Biochemist: Our target is a cupin 2 conserved barrel domain-containing protein from Bacteria candidate phyla, and the binder is a nanobody. Residues are numbered straight along each chain, not by an antibody scheme.
Target: MPYKLTKNTDVPKADKFGISLAVYSDIGDCGFVIVETQTGHNQEFYDVASTYHYIVLEGNGSFFLDDEEVPVEKGDHVSILPNTRIYYQGKMKLVLITNPAWKAENEVETKPTVW
Starting design: QVQLVESGGGLVQAGDSLRLSCAASGRTSSVYAYAWFRQAPGKEREFVAAILSKGSLKYYADSVRGRFTISKDNAKNTVNLRMNSLKSEDTAIYYCAAGLSRDHLSILKPEAVDYWGQGTQVTVSS

The predicted pose of the binder on its target:
Amino acid sequence: MPYKLTKNTDVPKADKFGISLAVYSDIGDCGFVIVETQTGHNQEFYDVASTYHYIVLEGNGSFFLDDEEVPVEKGDHVSILPNTRIYYQGKMKLVLITNPAWKAENEVETKPTVW
Amino acid sequence: QVQLVESGGGLVQAGDSLRLSCAASGRTSSVYAYAWFRQAPGKEREFVAAILSKGSLKYYADSVRGRFTISKDNAKNTVNLRMNSLKSEDTAIYYCAAGLSRDHLSILKPEAVDYWGQGTQVTVSS
């Protein structure tokens, strides 16, 4: 089929580091995730291969990117190149697109964050 | 070749907690993800929880999210399932599973599991 519908009710759900994830399987080169959090991503990490695109669907907060605070609100998009340290804080719902699709071996955890 | 041995099952009362352990041995460096499945009498084996070998990403079935916690002890090479607020519906044989596929979502499907443990019985009385 030239398309794939994935119903949210069928999407695998994951949890890590203060965030909840709905992880969609894809038919292309990108990963697609809905992120929900009450507090933020409480582990600093970077990805050695993928560009991360976040779109804020609900709420507001701050991304911390190589220690620079980047405030965000509903409707904002932030693009993050590989090898950039990331964590974030806030009550938010986000779309995350990873290009290429996320692989566990490409993610490096650096240190836990405290808020 | 990976061997998985479960322990920690038993009979408990509804509302109790229980901790299952899975000891992994053999060529564990090839394992991409570990999971727990369960099978109640007359039902098919169903996914419960999964953790990637690197230990950061954890998946849960909707029926156990918020009650169960999967974790991995890399030093002991064990995968643990802490089960809180147990219900009679949680009664089942619990199986440890290991997957070699680098598609991290494949471990969620029993037909894609590469290695199974023998299972451990959990019985929750009302």
How does the starting design sit?

Structural biologist: Mostly through its second and third CDR loops. In CDR2, Leu52 and Leu57 rest against the target's Trp102, Leu57 also covers Ala14 and Lys16, and Tyr59 lies over Pro12, Lys13, Ala14 and Val23. Ser56 meets Phe17 and Glu109. In CDR3, His104 stacks near Trp102, while Leu105 and Leu108 reach Pro12. Tyr32 in CDR1 hydrogen-bonds to Glu105 and the backbone of Ala104. At the framework edge, Arg65 pairs with Asp15. These structures, like every effect on binding we discuss, are computed by a structure prediction model that scores the interface; nothing here is measured, and whether any design really binds is unknown.

Biochemist: The first step puts arginine in place of Lys54 and threonine in place of Lys58, both in CDR2. What happens?

Structural biologist: The pair is predicted to be damaging, so the baseline stays. Lys54 only grazed the target's Ala104 and Glu105, while Lys58 held Asp15 backbone to backbone. The model cannot place either new side chain reliably. Arginine keeps the positive charge, so charge at 54 is an unlikely culprit, but the two changes are not separated.

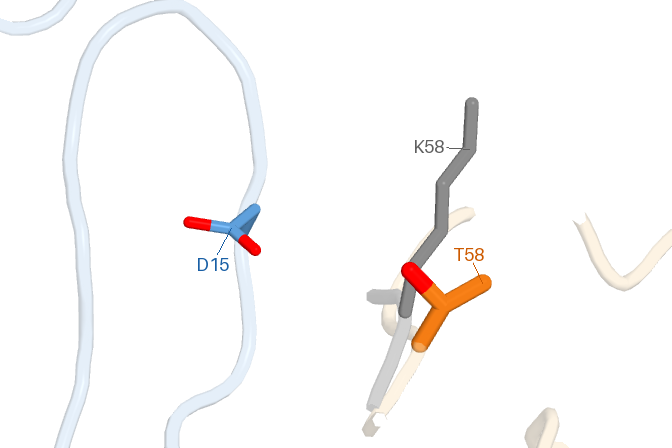
Threonine (orange) in place of Lys58 (gray), with the target's Asp15 in blue. Each close-up shows one of several predicted models, with close polar atoms joined by dashes; the text counts only contacts that most of the models share.

Biochemist: Next, lysine in place of Tyr32 in CDR1, with leucine in place of His104 in CDR3?

Structural biologist: This version is less likely to bind, by the model, and is not carried forward. Tyr32 had its hydrogen bonds at Ala104 and Glu105, and His104 had Trp102. Neither replacement settles into a trustworthy position. A lysine near acidic Glu105 sounds reasonable on charge, so the contacts leave this result unexplained.

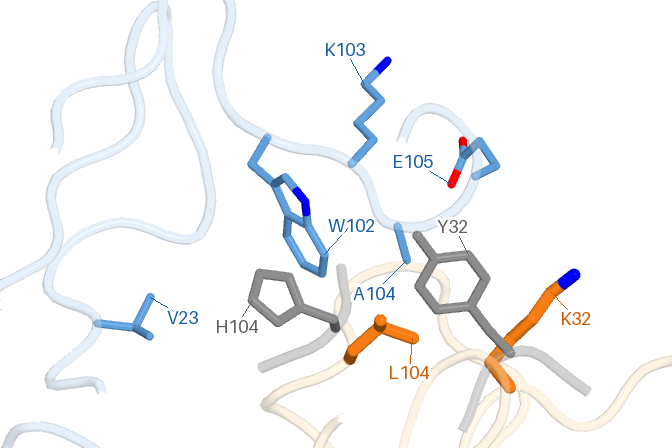
Leucine in place of His104 and lysine in place of Tyr32, near the target's Val23, Trp102, Lys103, Ala104 and Glu105.

Biochemist: What about a single change, tryptophan in place of Leu57 in CDR2?

Structural biologist: The modelled interaction gets weaker, and the baseline is kept. Leu57 nestled against Ala14, Lys16 and Trp102; the tryptophan finds no dependable placement. Its much larger side chain may not fit the space leucine occupied, though that is an inference.

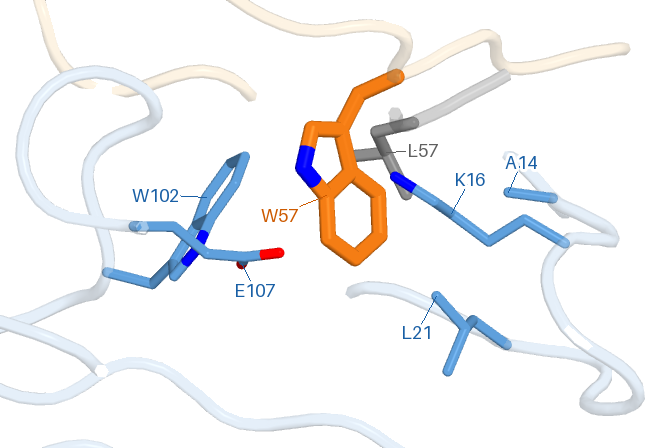
Tryptophan in place of Leu57, near the target's Ala14, Lys16, Leu21, Trp102 and Glu107.

Biochemist: And tyrosine in place of Lys54?

Structural biologist: Tolerated, by prediction, with no real change, so the baseline stands. The lysine was only loosely near Ala104 and Glu105, whereas the tyrosine lies against both, and the binder's Tyr32 also closes on Glu105. The extra contact brings no predicted gain, perhaps because a positive charge near Glu105 is given up for it.

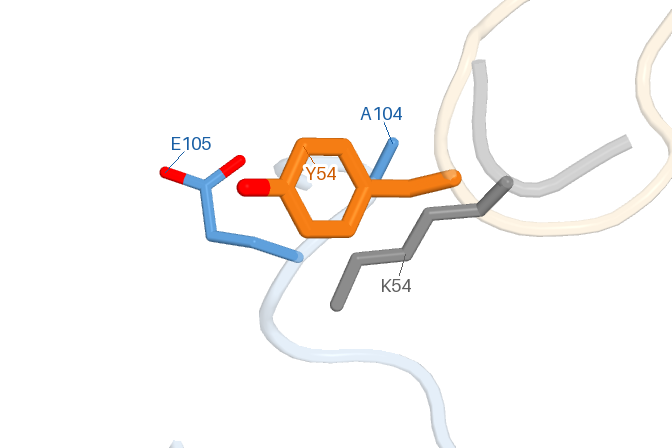
Tyrosine in place of Lys54, near the target's Ala104 and Glu105.

Biochemist: Now asparagine in place of Leu57, together with glutamine in place of Tyr59?

Structural biologist: Predicted to be damaging; the baseline remains. Leu57 and Tyr59 together covered Pro12, Lys13, Ala14, Lys16, Val23 and Trp102, and neither substitute is placed with confidence. Two polar amides probably suit this largely nonpolar patch poorly, but the step cannot say which one costs more.

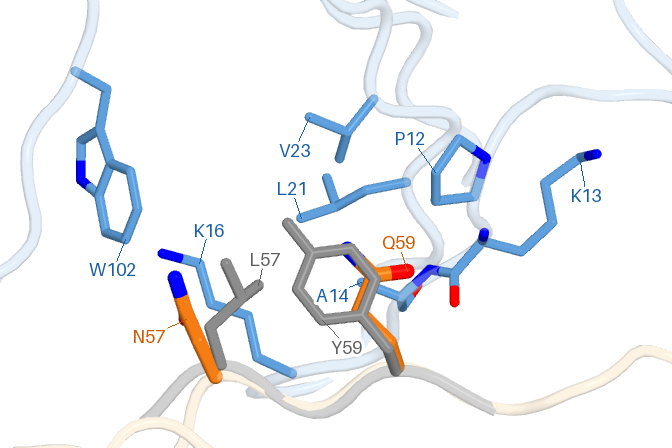
Asparagine in place of Leu57 and glutamine in place of Tyr59, laid onto the earlier design's pose, with the target's Pro12, Lys13, Ala14, Lys16, Leu21, Val23 and Trp102.

Biochemist: Back to CDR1 and CDR3: isoleucine in place of Tyr32 and tryptophan in place of His104?

Structural biologist: Less likely to bind, by the model, so neither is kept. Tyr32's hydrogen bonds and His104's contact with Trp102 are again replaced by side chains without a reliable position. Tryptophan is aromatic, so aromaticity alone does not secure position 104. Beyond that, the contacts do not explain the drop.

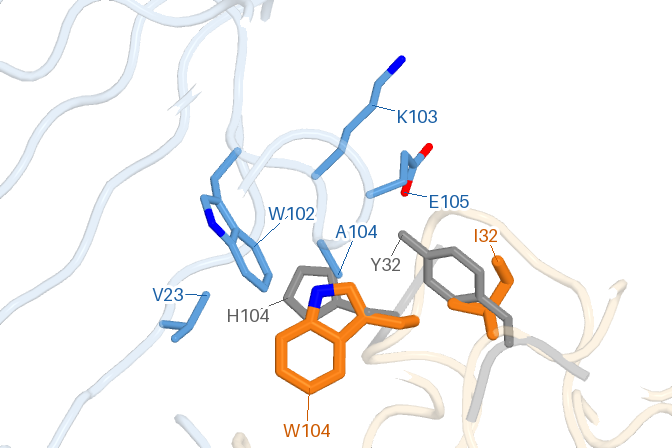
Tryptophan in place of His104 and isoleucine in place of Tyr32, near the target's Val23, Trp102, Lys103, Ala104 and Glu105.

Biochemist: Then asparagine in place of Ser56 in CDR2?

Structural biologist: It makes no predicted difference, and the baseline is unchanged. Asparagine, another small polar residue, keeps serine's contact with Phe17 and its hydrogen bond to Glu109. Nearby, the binder's Lys54 picks up a hydrogen bond to the backbone of Ala104. The similar chemistry probably accounts for the similar result.

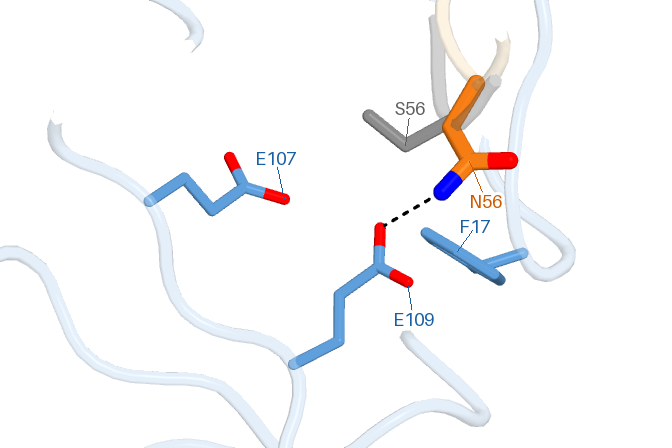
Asparagine in place of Ser56, near the target's Phe17, Glu107 and Glu109.

Biochemist: Tyrosine in place of Leu52, also in CDR2?

Structural biologist: The modelled interaction weakens, and leucine stays in the baseline. Leu52 rested on Trp102; the tyrosine has no confident placement there. As this is the only change, the loss belongs to it. The added bulk and the polar hydroxyl may both be unwelcome.

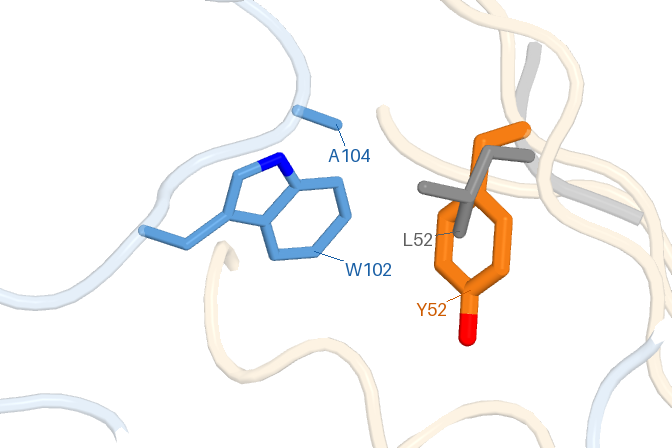
Tyrosine in place of Leu52, near the target's Trp102 and Ala104.

Biochemist: Two like-for-like charge swaps: arginine in place of Lys58, and lysine in place of Arg102 in CDR3?

Structural biologist: Tolerated, by prediction, and the baseline holds. Position 58 keeps its backbone bond with Asp15, and position 102 stays loosely near Glu105. Both changes preserve the positive charge, which likely explains why so little moves.

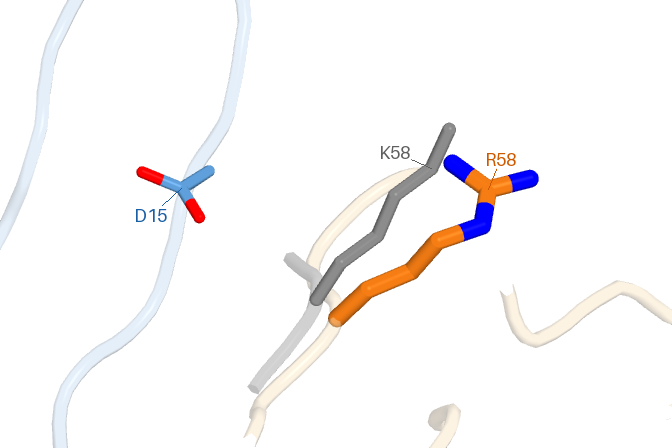
Arginine in place of Lys58, near the target's Asp15.

Biochemist: Tryptophan in place of Leu57 again, now with phenylalanine in place of Leu108 in CDR3?

Structural biologist: This pair is predicted to be advantageous, and it becomes the new baseline. Trp57 now lies against Lys16, Leu21 and Trp102, while Phe108 keeps leucine's contact with Pro12. Asp62 gains Thr9 and Lys13, but Ser56 loses Phe17 and Glu109, and Lys58 loses its backbone bond with Asp15. Trp57 alone was predicted to hurt, so its value seems to depend on its partner; Phe108 alone is untested.

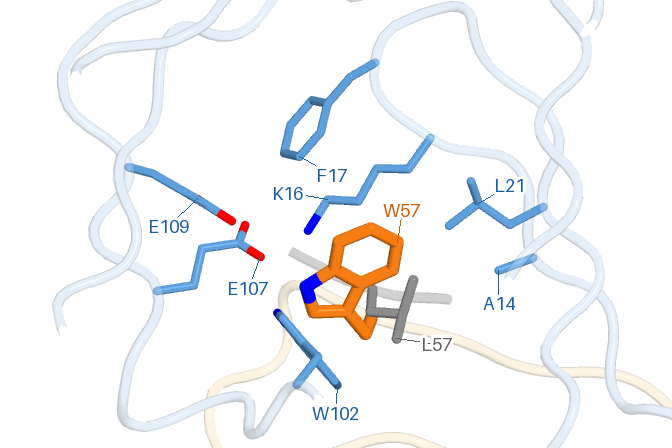
Tryptophan in place of Leu57, near the target's Ala14, Lys16, Phe17, Leu21, Trp102, Glu107 and Glu109.

Biochemist: On that baseline, arginine in place of Lys54 and tryptophan in place of Ser56?

Structural biologist: By the model, binding becomes far less likely, so the baseline stays. Lys54 had only a faint contact with Ala104, and Ser56 had no steady one, so little was there to lose. Neither new side chain is placed reliably. The jump from serine to tryptophan may simply be too large, though the step does not isolate it.

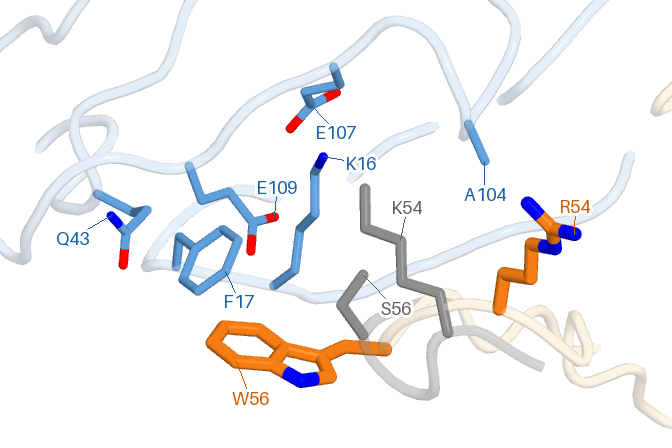
Arginine in place of Lys54 and tryptophan in place of Ser56, near the target's Lys16, Phe17, Gln43, Ala104, Glu107 and Glu109.

Biochemist: Phenylalanine in place of Tyr32, with methionine in place of Trp57?

Structural biologist: The pair is tolerated, by prediction, with the baseline kept. Met57 still reaches Lys16, Leu21 and Trp102, while Phe32 loses Tyr32's light touches on Ala104 and Glu105. The pose shifts: Ser56 and Lys58 recover their earlier contacts, but Tyr59 leaves Val23 and Tyr60 loses its backbone bond with Lys13. Methionine is also large and nonpolar, which may be enough at 57.

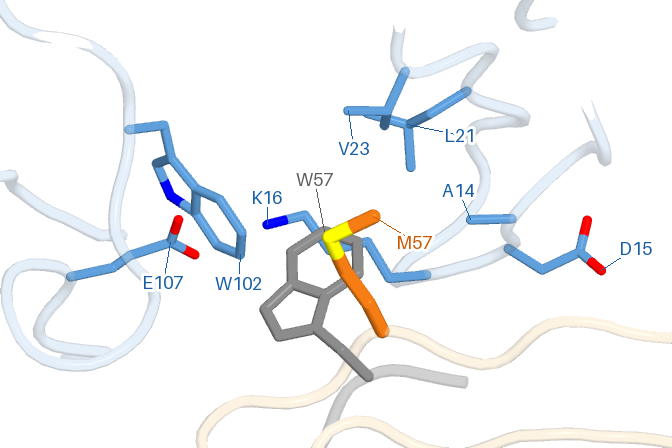
Methionine in place of Trp57, near the target's Ala14, Asp15, Lys16, Leu21, Val23, Trp102 and Glu107.

Biochemist: Arginine in place of Lys54 once more, this time with proline in place of Lys58?

Structural biologist: No meaningful change is predicted, and neither is adopted. Arg54 sits loosely by Glu105, and Pro58 hovers near Lys13 and Ala14 much as Lys58 did. Trp57 does lose Trp102. In this baseline, Lys58 has no backbone bond with Asp15 to forfeit, which may be why proline is accepted.

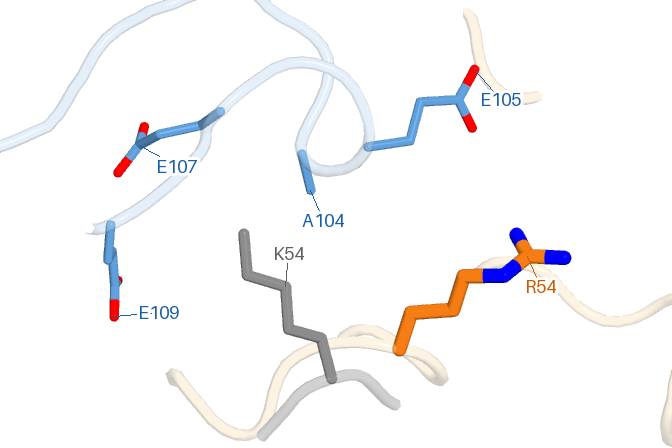
Arginine in place of Lys54, near the target's Ala104, Glu105, Glu107 and Glu109.

Biochemist: Aspartate in place of Ser56?

Structural biologist: Strongly advantageous, by prediction, and it becomes the new baseline. Serine had no steady contact here; aspartate comes loosely near Lys16. Around it, Leu52 regains Trp102 and Trp57 reaches Phe17. Opposite charges at Asp56 and Lys16 plausibly help, although the direct contact is too slight to explain so large an effect by itself.

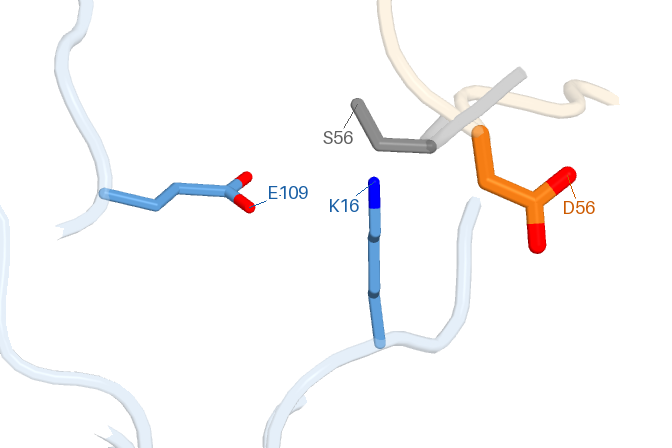
Aspartate in place of Ser56, near the target's Lys16 and Glu109.

Biochemist: Now serine in place of Asp56, plus valine in place of Ile107 in CDR3?

Structural biologist: The modelled interaction gets weaker, and Asp56 stays. Ser56 even forms a hydrogen bond to Lys16, and Trp57 gains Ala14, yet the design slips. Losing the negative charge opposite Lys16 is a likely reason. Position 107 touches nothing steadily before or after, but valine's share is not isolated.

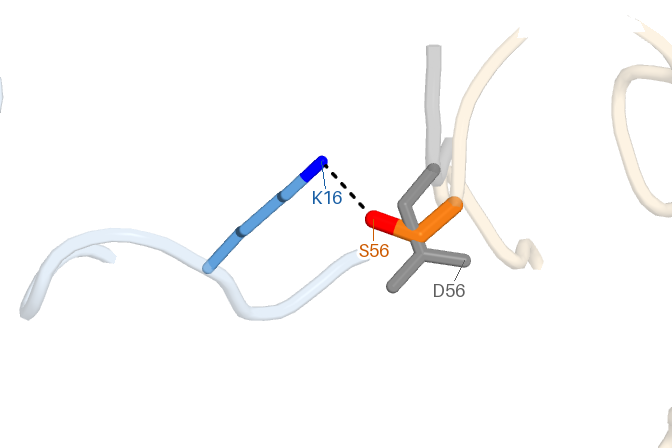
Serine in place of Asp56, near the target's Lys16.

Biochemist: Leucine in place of Tyr32 and asparagine in place of His104?

Structural biologist: Tolerated, by the model, leaving the baseline as it is. Tyr32's hydrogen bonds to Glu105 and the Ala104 backbone go, as does His104's hold on Trp102. Leu52 also leaves Trp102. In exchange, Lys54 forms a salt bridge with Glu109 and hydrogen bonds to the backbones of Ala104 and Glu107. These new polar contacts may offset the losses.

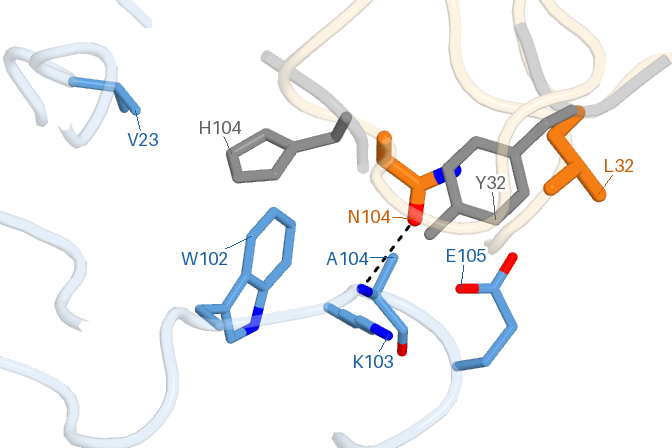
Asparagine in place of His104 and leucine in place of Tyr32, near the target's Val23, Trp102, Lys103, Ala104 and Glu105.

Biochemist: In CDR3, asparagine in place of Arg102 and tyrosine in place of His104?

Structural biologist: This design is more likely to bind, by the model, and becomes the new baseline. Arg102 gives up a salt bridge with Glu105, leaving Asn102 loosely near Lys103 and Glu105. His104's hydrogen bond to the Trp102 backbone goes too, but Tyr104 lies against both Val23 and Trp102. That broader aromatic contact may outweigh the lost polar ones, though the two changes are not separated.

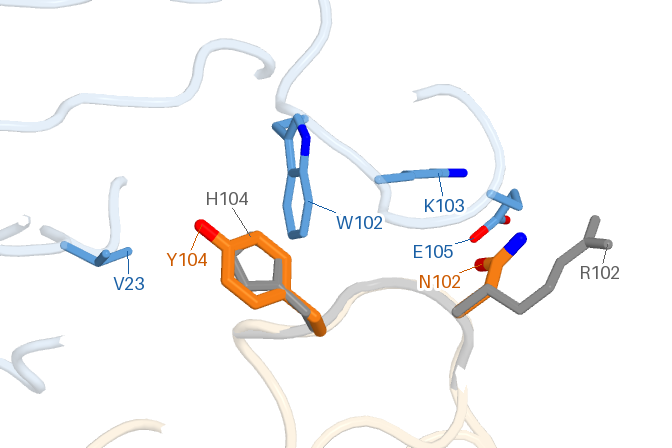
Tyrosine in place of His104 and asparagine in place of Arg102, near the target's Val23, Trp102, Lys103 and Glu105.

Biochemist: And proline in place of Tyr59, with tyrosine in place of Asn102?

Structural biologist: Severely damaging, by prediction, so the baseline is retained. Tyr59 covered Pro12, Ala14 and Val23, whereas Asn102 made only loose contacts. Neither replacement has a dependable position. Losing the large aromatic side chain at 59 is a plausible cause, but Tyr102 may contribute.

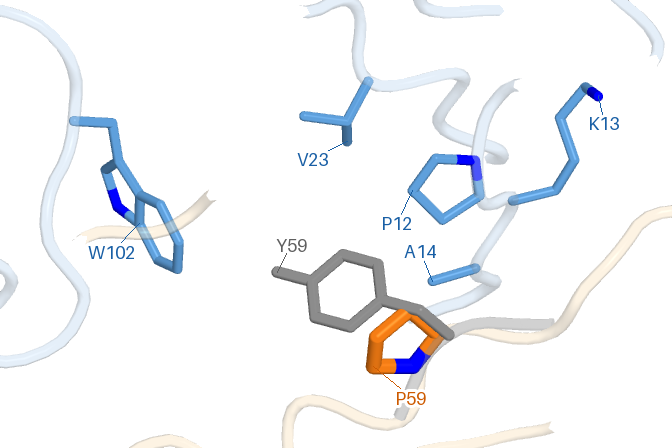
Proline in place of Tyr59, near the target's Pro12, Lys13, Ala14, Val23 and Trp102.

Biochemist: So which design is best overall?

Structural biologist: The one carrying Asp56, Trp57, Asn102, Tyr104 and Phe108. It is predicted to be far better than the start, with a confidently modelled interface.
Final design: QVQLVESGGGLVQAGDSLRLSCAASGRTSSVYAYAWFRQAPGKEREFVAAILSKGDWKYYADSVRGRFTISKDNAKNTVNLRMNSLKSEDTAIYYCAAGLSNDYLSIFKPEAVDYWGQGTQVTVSS

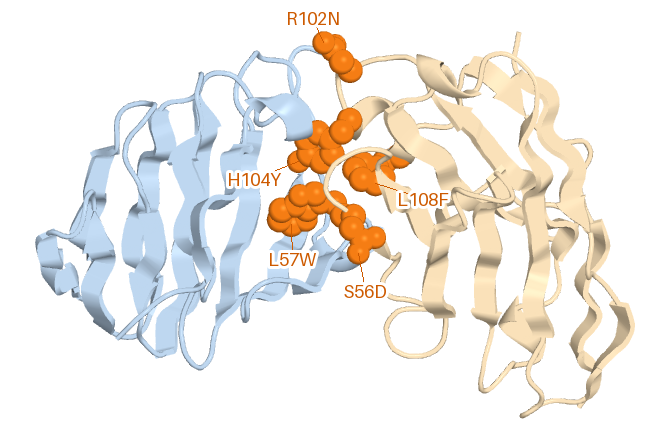
The whole final complex, with the target pale blue, the binder pale orange, and the side chains that differ from the start as orange spheres.

Biochemist: What, then, does this target want from a binder?

Structural biologist: The predictions favor a nonpolar and aromatic surface around the target's Trp102, Pro12, Ala14 and Val23. Leucine suits position 52, and tyrosine there is predicted to hurt. Position 57 favors a large nonpolar side chain, but tryptophan looks useful only alongside Phe108. Tyr59 is best left alone: both steps that replaced it fared badly, each with a second change. Tyrosine at 104 looks good beside Asn102, while leucine and tryptophan there fell short in company with changes at 32.

Charge matters most clearly at 56, where aspartate faces Lys16; avoid tryptophan there, with the caveat that it was tried only beside Arg54. Positions 32 and 54 are more forgiving, depending on the baseline and the partner change. Arg65, never varied, keeps its salt bridge with Asp15 in the final model, so it is sensible to preserve. Above all, counting contacts can mislead: Tyr54 added some without a predicted gain, and Ser56 gained a hydrogen bond in a design predicted to be weaker.